# Designing a minibinder against a Chitinophaga HPt domain-containing protein

Target, an HPt domain-containing protein from Chitinophaga: MNQDPVFEFSEYFDNTFLLELYQNDIDYALDIFEITLSHYPTVLAELQVSVLENNWEEAILFAHRLKSGIRGLGFTQQANKLGHLHKLITIENAKDTPVINKLCHEIQFSLLSAIPIVRNEMNRMRLYLGMH

Starting minibinder: SFEAIRQRFKEILSRLWFTIDIKADAKIYRMFKELLAELEESGEEDSITEEEFFELLIERLKGQDDEFQPYVEEFIDVYDEEAEE

This is the structural model for those sequences.
Amino acid sequence: MNQDPVFEFSEYFDNTFLLELYQNDIDYALDIFEITLSHYPTVLAELQVSVLENNWEEAILFAHRLKSGIRGLGFTQQANKLGHLHKLITIENAKDTPVINKLCHEIQFSLLSAIPIVRNEMNRMRLYLGMH
Amino acid sequence: SFEAIRQRFKEILSRLWFTIDIKADAKIYRMFKELLAELEESGEEDSITEEEFFELLIERLKGQDDEFQPYVEEFIDVYDEEAEE
Repeated sequence: MNQDPVFEFSEYFDNTFLLELYQNDIDYALDIFEITLSHYPTVLAELQVSVLENNWEEAILFAHRLKSGIRGLGFTQQANKLGHLHKLITIENAKDTPVINKLCHEIQFSLLSAIPIVRNEMNRMRLYLGMH
Repeated sequence: SFEAIRQRFKEILSRLWFTIDIKADAKIYRMFKELLAELEESGEEDSITEEEFFELLIERLKGQDDEFQPYVEEFIDVYDEEAEE
């Protein structure tokens, strides 16, 4: 007995994690990707400003929110880096500001560069849903 | 209609995106879809109002374990705020 093809997330995404999270509910995955893309570039900018101004209370808030949302995109390495940034600010009391600034910049560059990748994956999900 | 219910649910999820864990969000979404499917199977999709649907969903969410309840309270807070709009 043949079954409908299963959607596979492209090489840029943690496919194993996303399949576990969404359990092949691609309608849901698309909703979450759309919601996340509508918010994360703005929150990234807010995180960068907070770090540059040493506003650690806001920086930890934005890093925490981004971590959860970015993990929902399957960007596992970047979510882990956001977790590391959060720990550098909280547990290590922001004592190494140059390291914090460098990590924040790396996260910013990576996630802004990923916007077209997220859009393309959303299109792939839309095509899949239109076939089924 | 189920389309109106889905749109309202999507708006609640959008407002929750920055406040709850994504795995808790996924659990809420799955319970939402299960309730829709149950109502469709029973033929109640044309008879249920949006308010009745979300009251049933919230009741089911409250029936989950204690570790889940902080996320349920966030969902309820957002739902109540949107009801004022």

All structures and binding outcomes here are computer predictions, not measurements.

## 1. Tyr29→Arg

Replacing the binder's Tyr29 with arginine was predicted to weaken binding. The tyrosine, in the binder's second helix, had rested against the target's Tyr28 and hydrogen-bonded to its Asp31. Arginine might seem a natural partner for an aspartate, but the mutant could not be placed reliably on the target, so its contacts offered no explanation. The starting design remained the incumbent, the best so far.

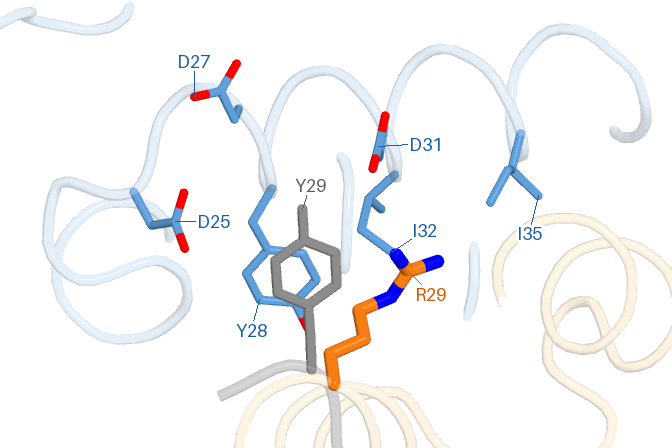
Tyr29→Arg near target Tyr28 and Asp31, with the old side chain in gray, the new one in orange and target residues in blue. In every panel, a dashed line is a polar contact in that particular model; the description keeps to bonds found in a majority of the models.

## 2. Lys10→Tyr

Lys10→Tyr, in the binder's first helix, was computed to be unfavorable. The lysine had lain against the target's Asp31 and formed salt bridges with both Asp31 and Glu34. No dependable binding geometry emerged for the mutant, though a neutral tyrosine could not have kept that charge pairing.

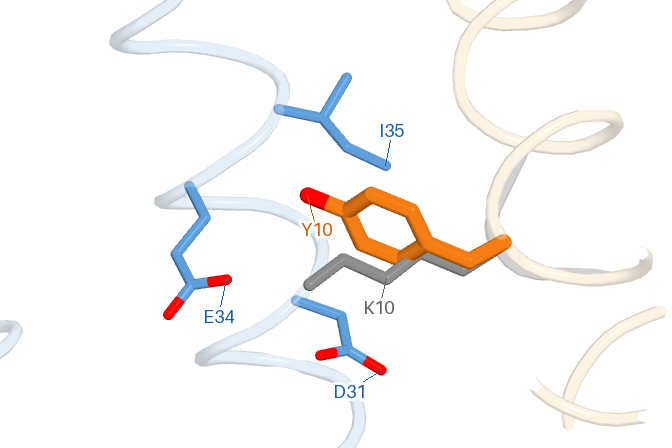
Lys10→Tyr beside target Asp31, Glu34 and Ile35.

## 3. Lys23→Glu

With Lys23→Glu, predicted binding was improved. This lysine in the binder's second helix had only grazed the target's Leu21, whereas glutamate formed a salt bridge with the target's Arg71. Reversing the charge apparently turned a nearly idle side chain into a partner for a basic neighbor. The mutant became the incumbent.

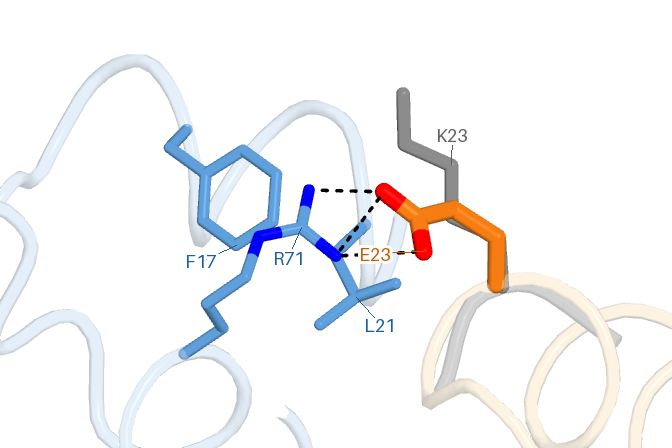
Lys23→Glu with target Phe17, Leu21 and Arg71.

## 4. Tyr29→Arg

Tried on the design carrying Glu23, Tyr29→Arg came out behind in the prediction. Arginine kept the contact with target Tyr28 and added a salt bridge to Asp31, while binder Ile22 reached target Ile32. However, binder Ser14 lost its hydrogen bond to target His39, and binder Trp17 lost contact with target Tyr40. The local gain may have come at the cost of fit elsewhere.

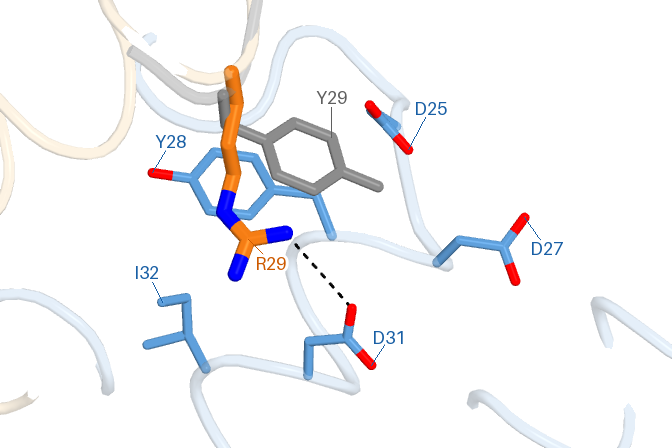
Tyr29→Arg among target Asp25, Asp27, Tyr28, Asp31 and Ile32.

## 5. Asp25→Leu

Asp25→Leu left predicted binding essentially unchanged. The aspartate, in the binder's second helix, had hydrogen-bonded to target Tyr28 through both backbone and side chain, while leucine merely brushed that residue. Those bonds seemed to contribute little on balance, perhaps because water can satisfy the same groups. The incumbent kept Asp25.

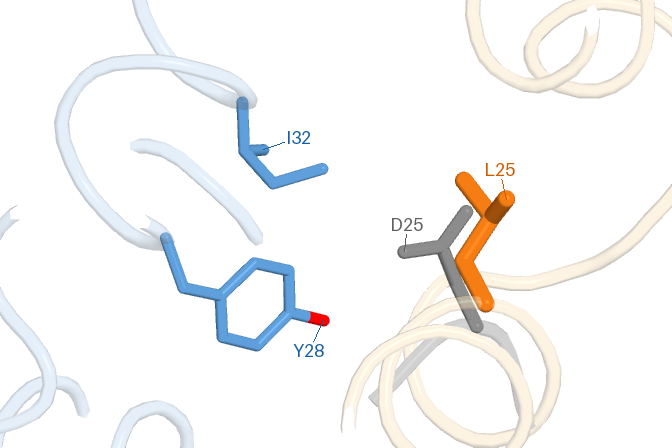
Asp25→Leu next to target Tyr28 and Ile32.

## 6. Glu23→Gln

The replacement Glu23→Gln was predicted to weaken binding. The salt bridge to target Arg71 disappeared, leaving glutamine in only faint contact with the target's Phe17 and Leu21. Glutamine has nearly the shape of glutamate but no charge, so the comparison suggested that the negative charge was what made Glu23 useful.

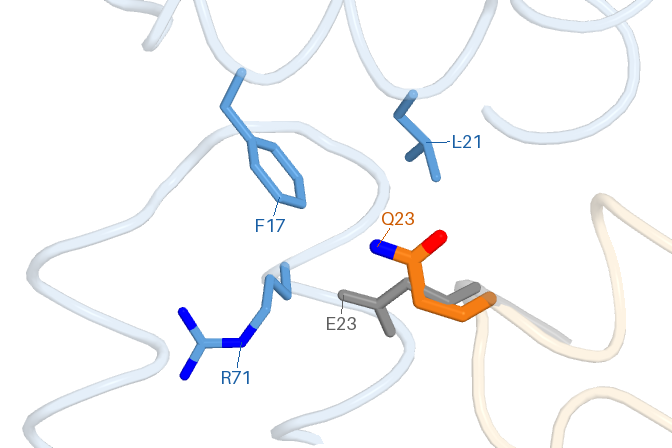
Glu23→Gln with target Phe17, Leu21 and Arg71.

## 7. Tyr29→Met

Methionine in place of the binder's Tyr29 was computed to be unfavorable. Like tyrosine, it lay against target Tyr28, and binder Lys33 gained packing with target Asp25. These contacts did not account for the decline. Possibly a flexible chain was a poorer partner for Tyr28 than a rigid aromatic ring.

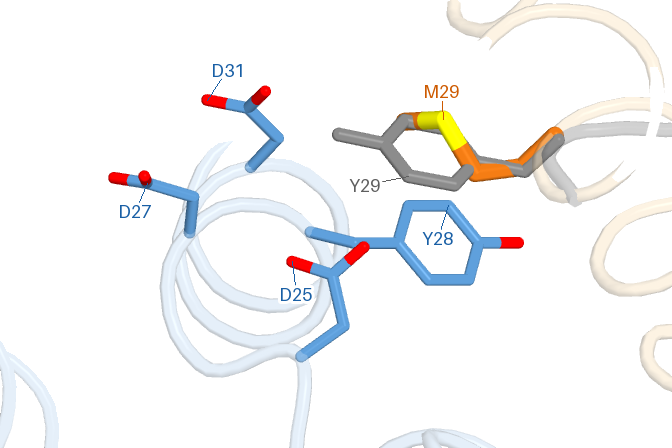
Tyr29→Met near target Asp25, Tyr28 and Asp31.

## 8. Trp17→Leu

Trp17→Leu came out about level with the incumbent in the prediction. From the loop after the binder's first helix, tryptophan had covered the target's Ile35, Thr36, His39, Tyr40 and Gly69 and hydrogen-bonded to Thr36. The smaller leucine touched Ile32, Ile35 and Thr36, and neighboring binder Phe18 took up contacts with Thr36, Tyr40 and Gly69.

That takeover may have offset both the smaller side chain and the loss of hydrogen bonds from binder Ser14, Phe18 and Ile22 to target His39, Arg65 and Ser68, respectively. Trp17 stayed.

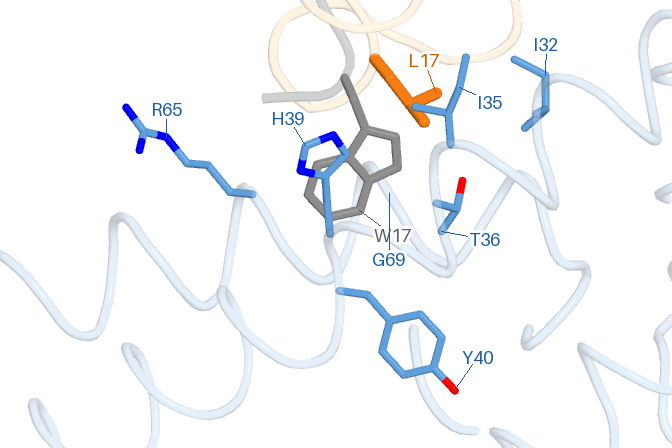
Trp17→Leu among target Ile32, Ile35, Thr36, His39, Tyr40 and Gly69.

## 9. Asp21→Ala

Predicted binding was reduced by Asp21→Ala. This binder loop residue had been only marginally in touch with target Ser68, and alanine made no lasting contact. So small a change at the interface did not explain the result. Aspartates often stabilize the start of a helix, and this one may have helped to position the second helix.

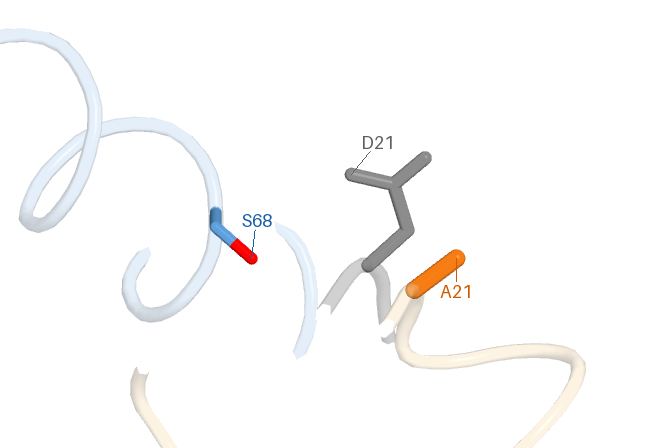
Asp21→Ala beside target Ser68.

## 10. Asp25→Phe

Asp25→Phe made no appreciable difference to predicted binding. The hydrogen bonds to target Tyr28 gave way to nonpolar contact with target Ile32. Binder Trp17 also reached target Val43, and binder Tyr29 settled against target Asp31. Together with the leucine mutant, this suggested a tolerant position where added hydrophobic bulk brought no net benefit. Asp25 was again retained.

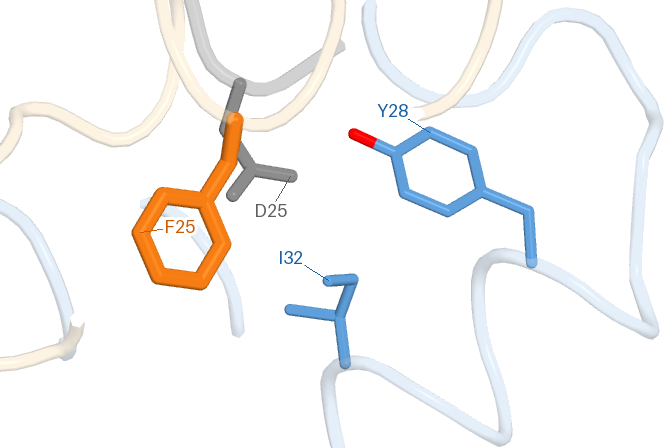
Asp25→Phe next to target Tyr28 and Ile32.

## 11. Tyr29→Leu

Tyr29→Leu fell far behind in the prediction. The binder's tyrosine had leaned on target Tyr28, but the leucine mutant yielded no trustworthy arrangement to compare with it. Since methionine had also fared poorly, hydrophobic character alone seemed insufficient here. The flat ring, the hydroxyl or both may have mattered.

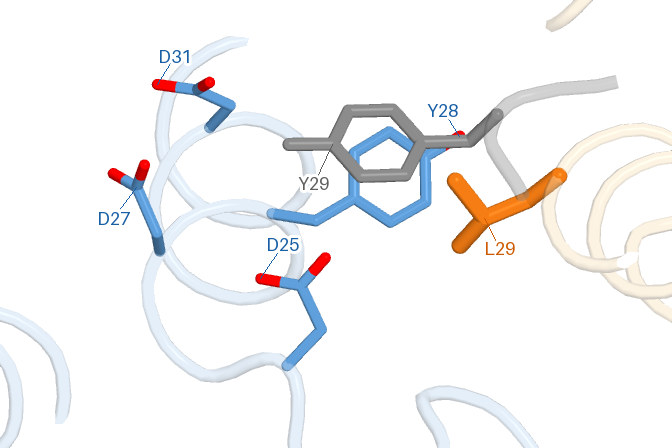
Tyr29→Leu near target Asp25, Tyr28 and Asp31.

## 12. Ile22→Gln

Ile22→Gln was predicted to weaken binding greatly. At the start of the binder's second helix, isoleucine had nestled against the target's Leu21, Arg71 and Gly72, with a backbone hydrogen bond to Ser68. Glutamine retained only the Leu21 contact.

Binder Glu23 also lost its salt bridge to target Arg71, Trp17 its contact with target Tyr40, and Phe18 its backbone bond to target Arg65. A new salt bridge from binder Arg6 to target Asp31 did not make up the difference. The branched, nonpolar isoleucine probably anchored this whole stretch of the binder.

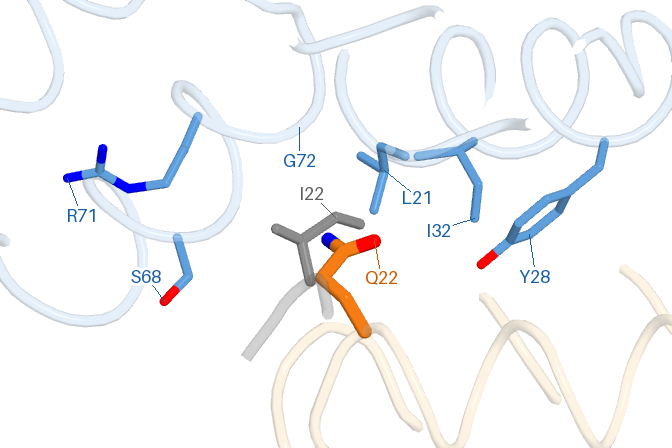
Ile22→Gln among target Leu21, Ser68, Arg71 and Gly72.

## 13. Trp17→Gln

Glutamine in place of the binder's Trp17 was computed to be unfavorable. It preserved the Ile35 contact and the Thr36 hydrogen bond on the target, but gave up the rest of tryptophan's packing. Binder Phe18 reached target Gly69 and binder Asp21 paired with target Arg71, while the backbone bonds from Phe18 to target Arg65 and from Ile22 to target Ser68 were lost.

Leucine had been tolerated without the Thr36 hydrogen bond, so nonpolar coverage of this patch appeared to matter more than that bond.

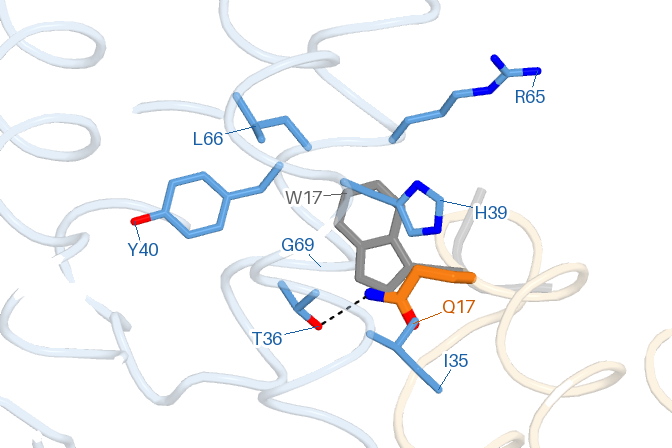
Trp17→Gln among target Ile35, Thr36, His39, Tyr40 and Gly69.

## 14. Ala26→Leu

Ala26→Leu, in the binder's second helix, reduced predicted binding. Both residues touched the target's Leu21 and Tyr28 and made a backbone hydrogen bond to Tyr28, but in the mutant binder Asp25 lost a hydrogen bond to Tyr28. That bond had looked dispensable in the Asp25 mutants, so crowding by the larger leucine was a more plausible cause.

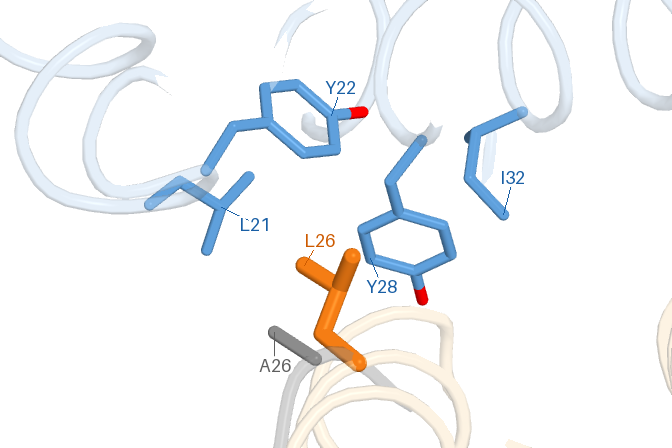
Ala26→Leu near target Leu21, Tyr22 and Tyr28.

## 15. Lys10→Glu

The charge reversal Lys10→Glu was computed to be strongly unfavorable. The binder's salt bridges to target Asp31 and Glu34 vanished, and the new carboxylate sat close to that of Asp31. Attraction had presumably become repulsion. Along with the tyrosine mutant, this pointed to a need for positive charge opposite the acidic pair.

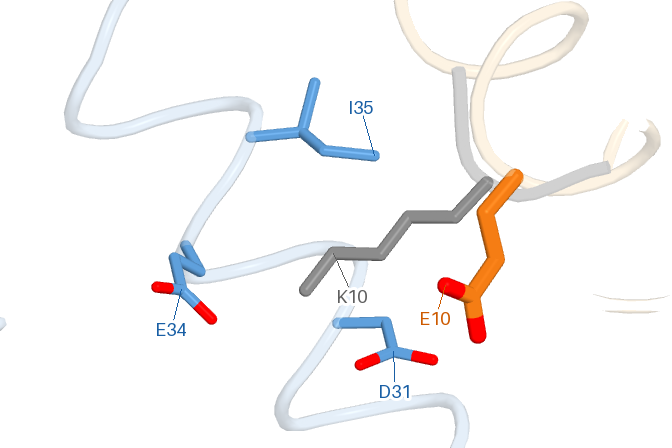
Lys10→Glu beside target Asp31, Glu34 and Ile35.

## 16. Arg30→Ile

Arg30→Ile came out behind in the prediction. From the binder's second helix, arginine had hydrogen-bonded to the backbone of target Leu21, whereas isoleucine only skimmed target Gln23. A short, nonpolar side chain cannot donate such a bond, which probably explained the decline.

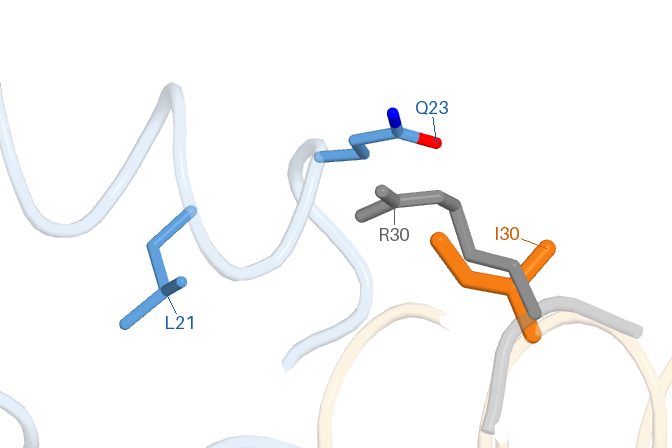
Arg30→Ile with target Leu21 and Gln23.

## 17. Phe18→Gly

Phe18→Gly was predicted to strengthen binding by a large margin. In the binder's loop, phenylalanine had lain against the target's His39, Val43 and Arg65, with a backbone hydrogen bond to Arg65. Glycine made only glancing contact with Arg65, Ser68 and Gly69, and binder Ile22 lost its backbone bond to Ser68.

Binder Trp17, however, now extended to target Val43 and Arg65 and hydrogen-bonded to the backbone of Gly69. The two aromatic rings may have been competing for one site, and glycine's small size and flexibility may have let tryptophan settle in more fully. This mutant became the incumbent.

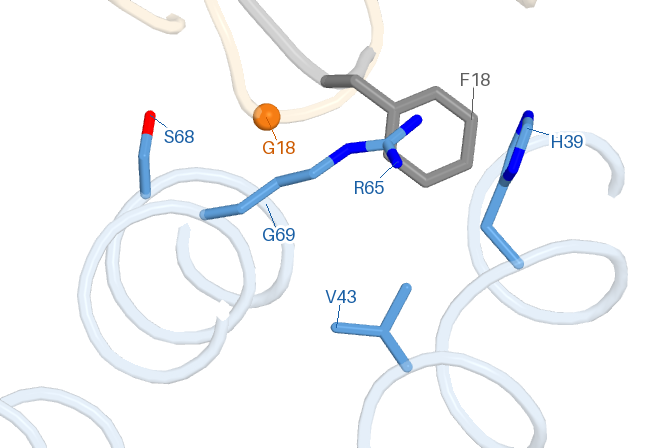
Phe18→Gly among target His39, Val43, Arg65, Ser68 and Gly69.

## 18. Tyr29→Arg

On the design carrying Gly18 and Glu23, Tyr29→Arg sharply reduced predicted binding. Tyrosine had contacted target Tyr28 and Asp31, hydrogen-bonding to the latter. Arginine kept the Tyr28 contact and formed a salt bridge with Asp31, and binder Ile22 again reached target Ile32.

Meanwhile binder Lys10 lost its packing against Asp31 and its salt bridge to target Glu34, and binder Arg30 lost its bond to the backbone of target Leu21. As before, the new ion pair seemed to come at the expense of the surrounding fit, so Tyr29 stayed.

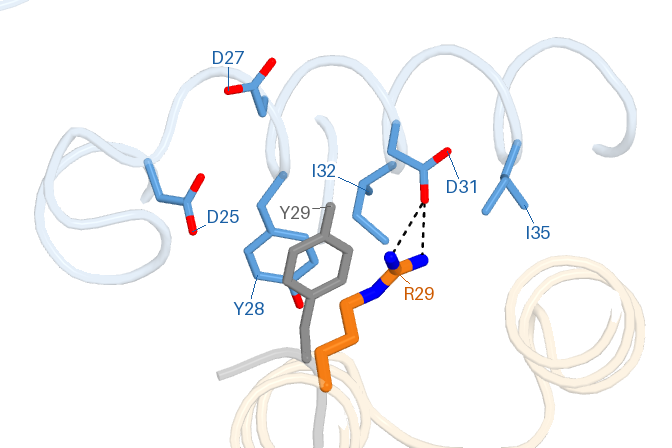
Tyr29→Arg among target Tyr28, Asp31, Ile32 and Ile35.

## The final design

The best design carried Phe18→Gly + Lys23→Glu. It came out far ahead of the starting design in the prediction, with a confidently modelled interface.

Final sequence: SFEAIRQRFKEILSRLWGTIDIEADAKIYRMFKELLAELEESGEEDSITEEEFFELLIERLKGQDDEFQPYVEEFIDVYDEEAEE

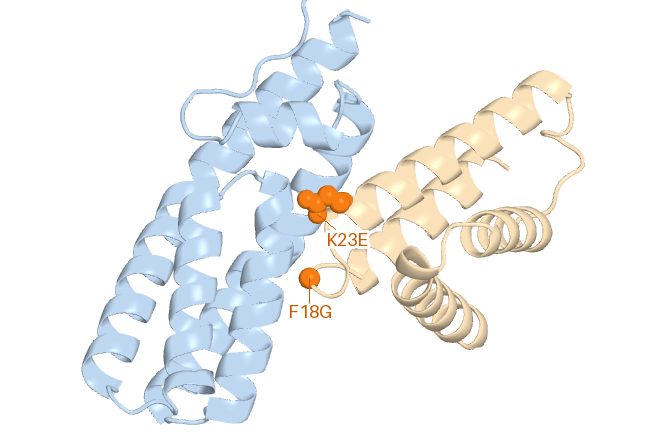
The final complex, with the target in pale blue, the binder in pale orange and the replaced positions, Gly18 and Glu23, as orange spheres.

## What this target wants from a binder

The predictions favored two nonpolar anchors. Binder Trp17 filled a site formed by the target's Ile35, Thr36, His39, Tyr40, Val43, Arg65, Leu66 and Gly69, and did better beside glycine than phenylalanine at position 18. Leucine matched it while Phe18 was present, but was not tried with Gly18. Binder Ile22 covered target Leu21, Arg71 and Gly72. Polar glutamine was disfavored at both anchors.

Around them, the predictions favored matched charges: a positive Lys10 facing target Asp31 and Glu34, and a negative Glu23 facing target Arg71. Near target Tyr28 and Leu21, they preferred the binder's aromatic Tyr29, small Ala26 and long hydrogen-bond donor Arg30. Binder Asp21 was worth keeping despite little direct contact, while position 25 tolerated leucine or phenylalanine without gain.

The changes to avoid, by these predictions, were neutralizing or reversing the matched charges, adding bulk at binder position 26, and trading Tyr29 for an aliphatic residue or for arginine, even when arginine offered a new salt bridge.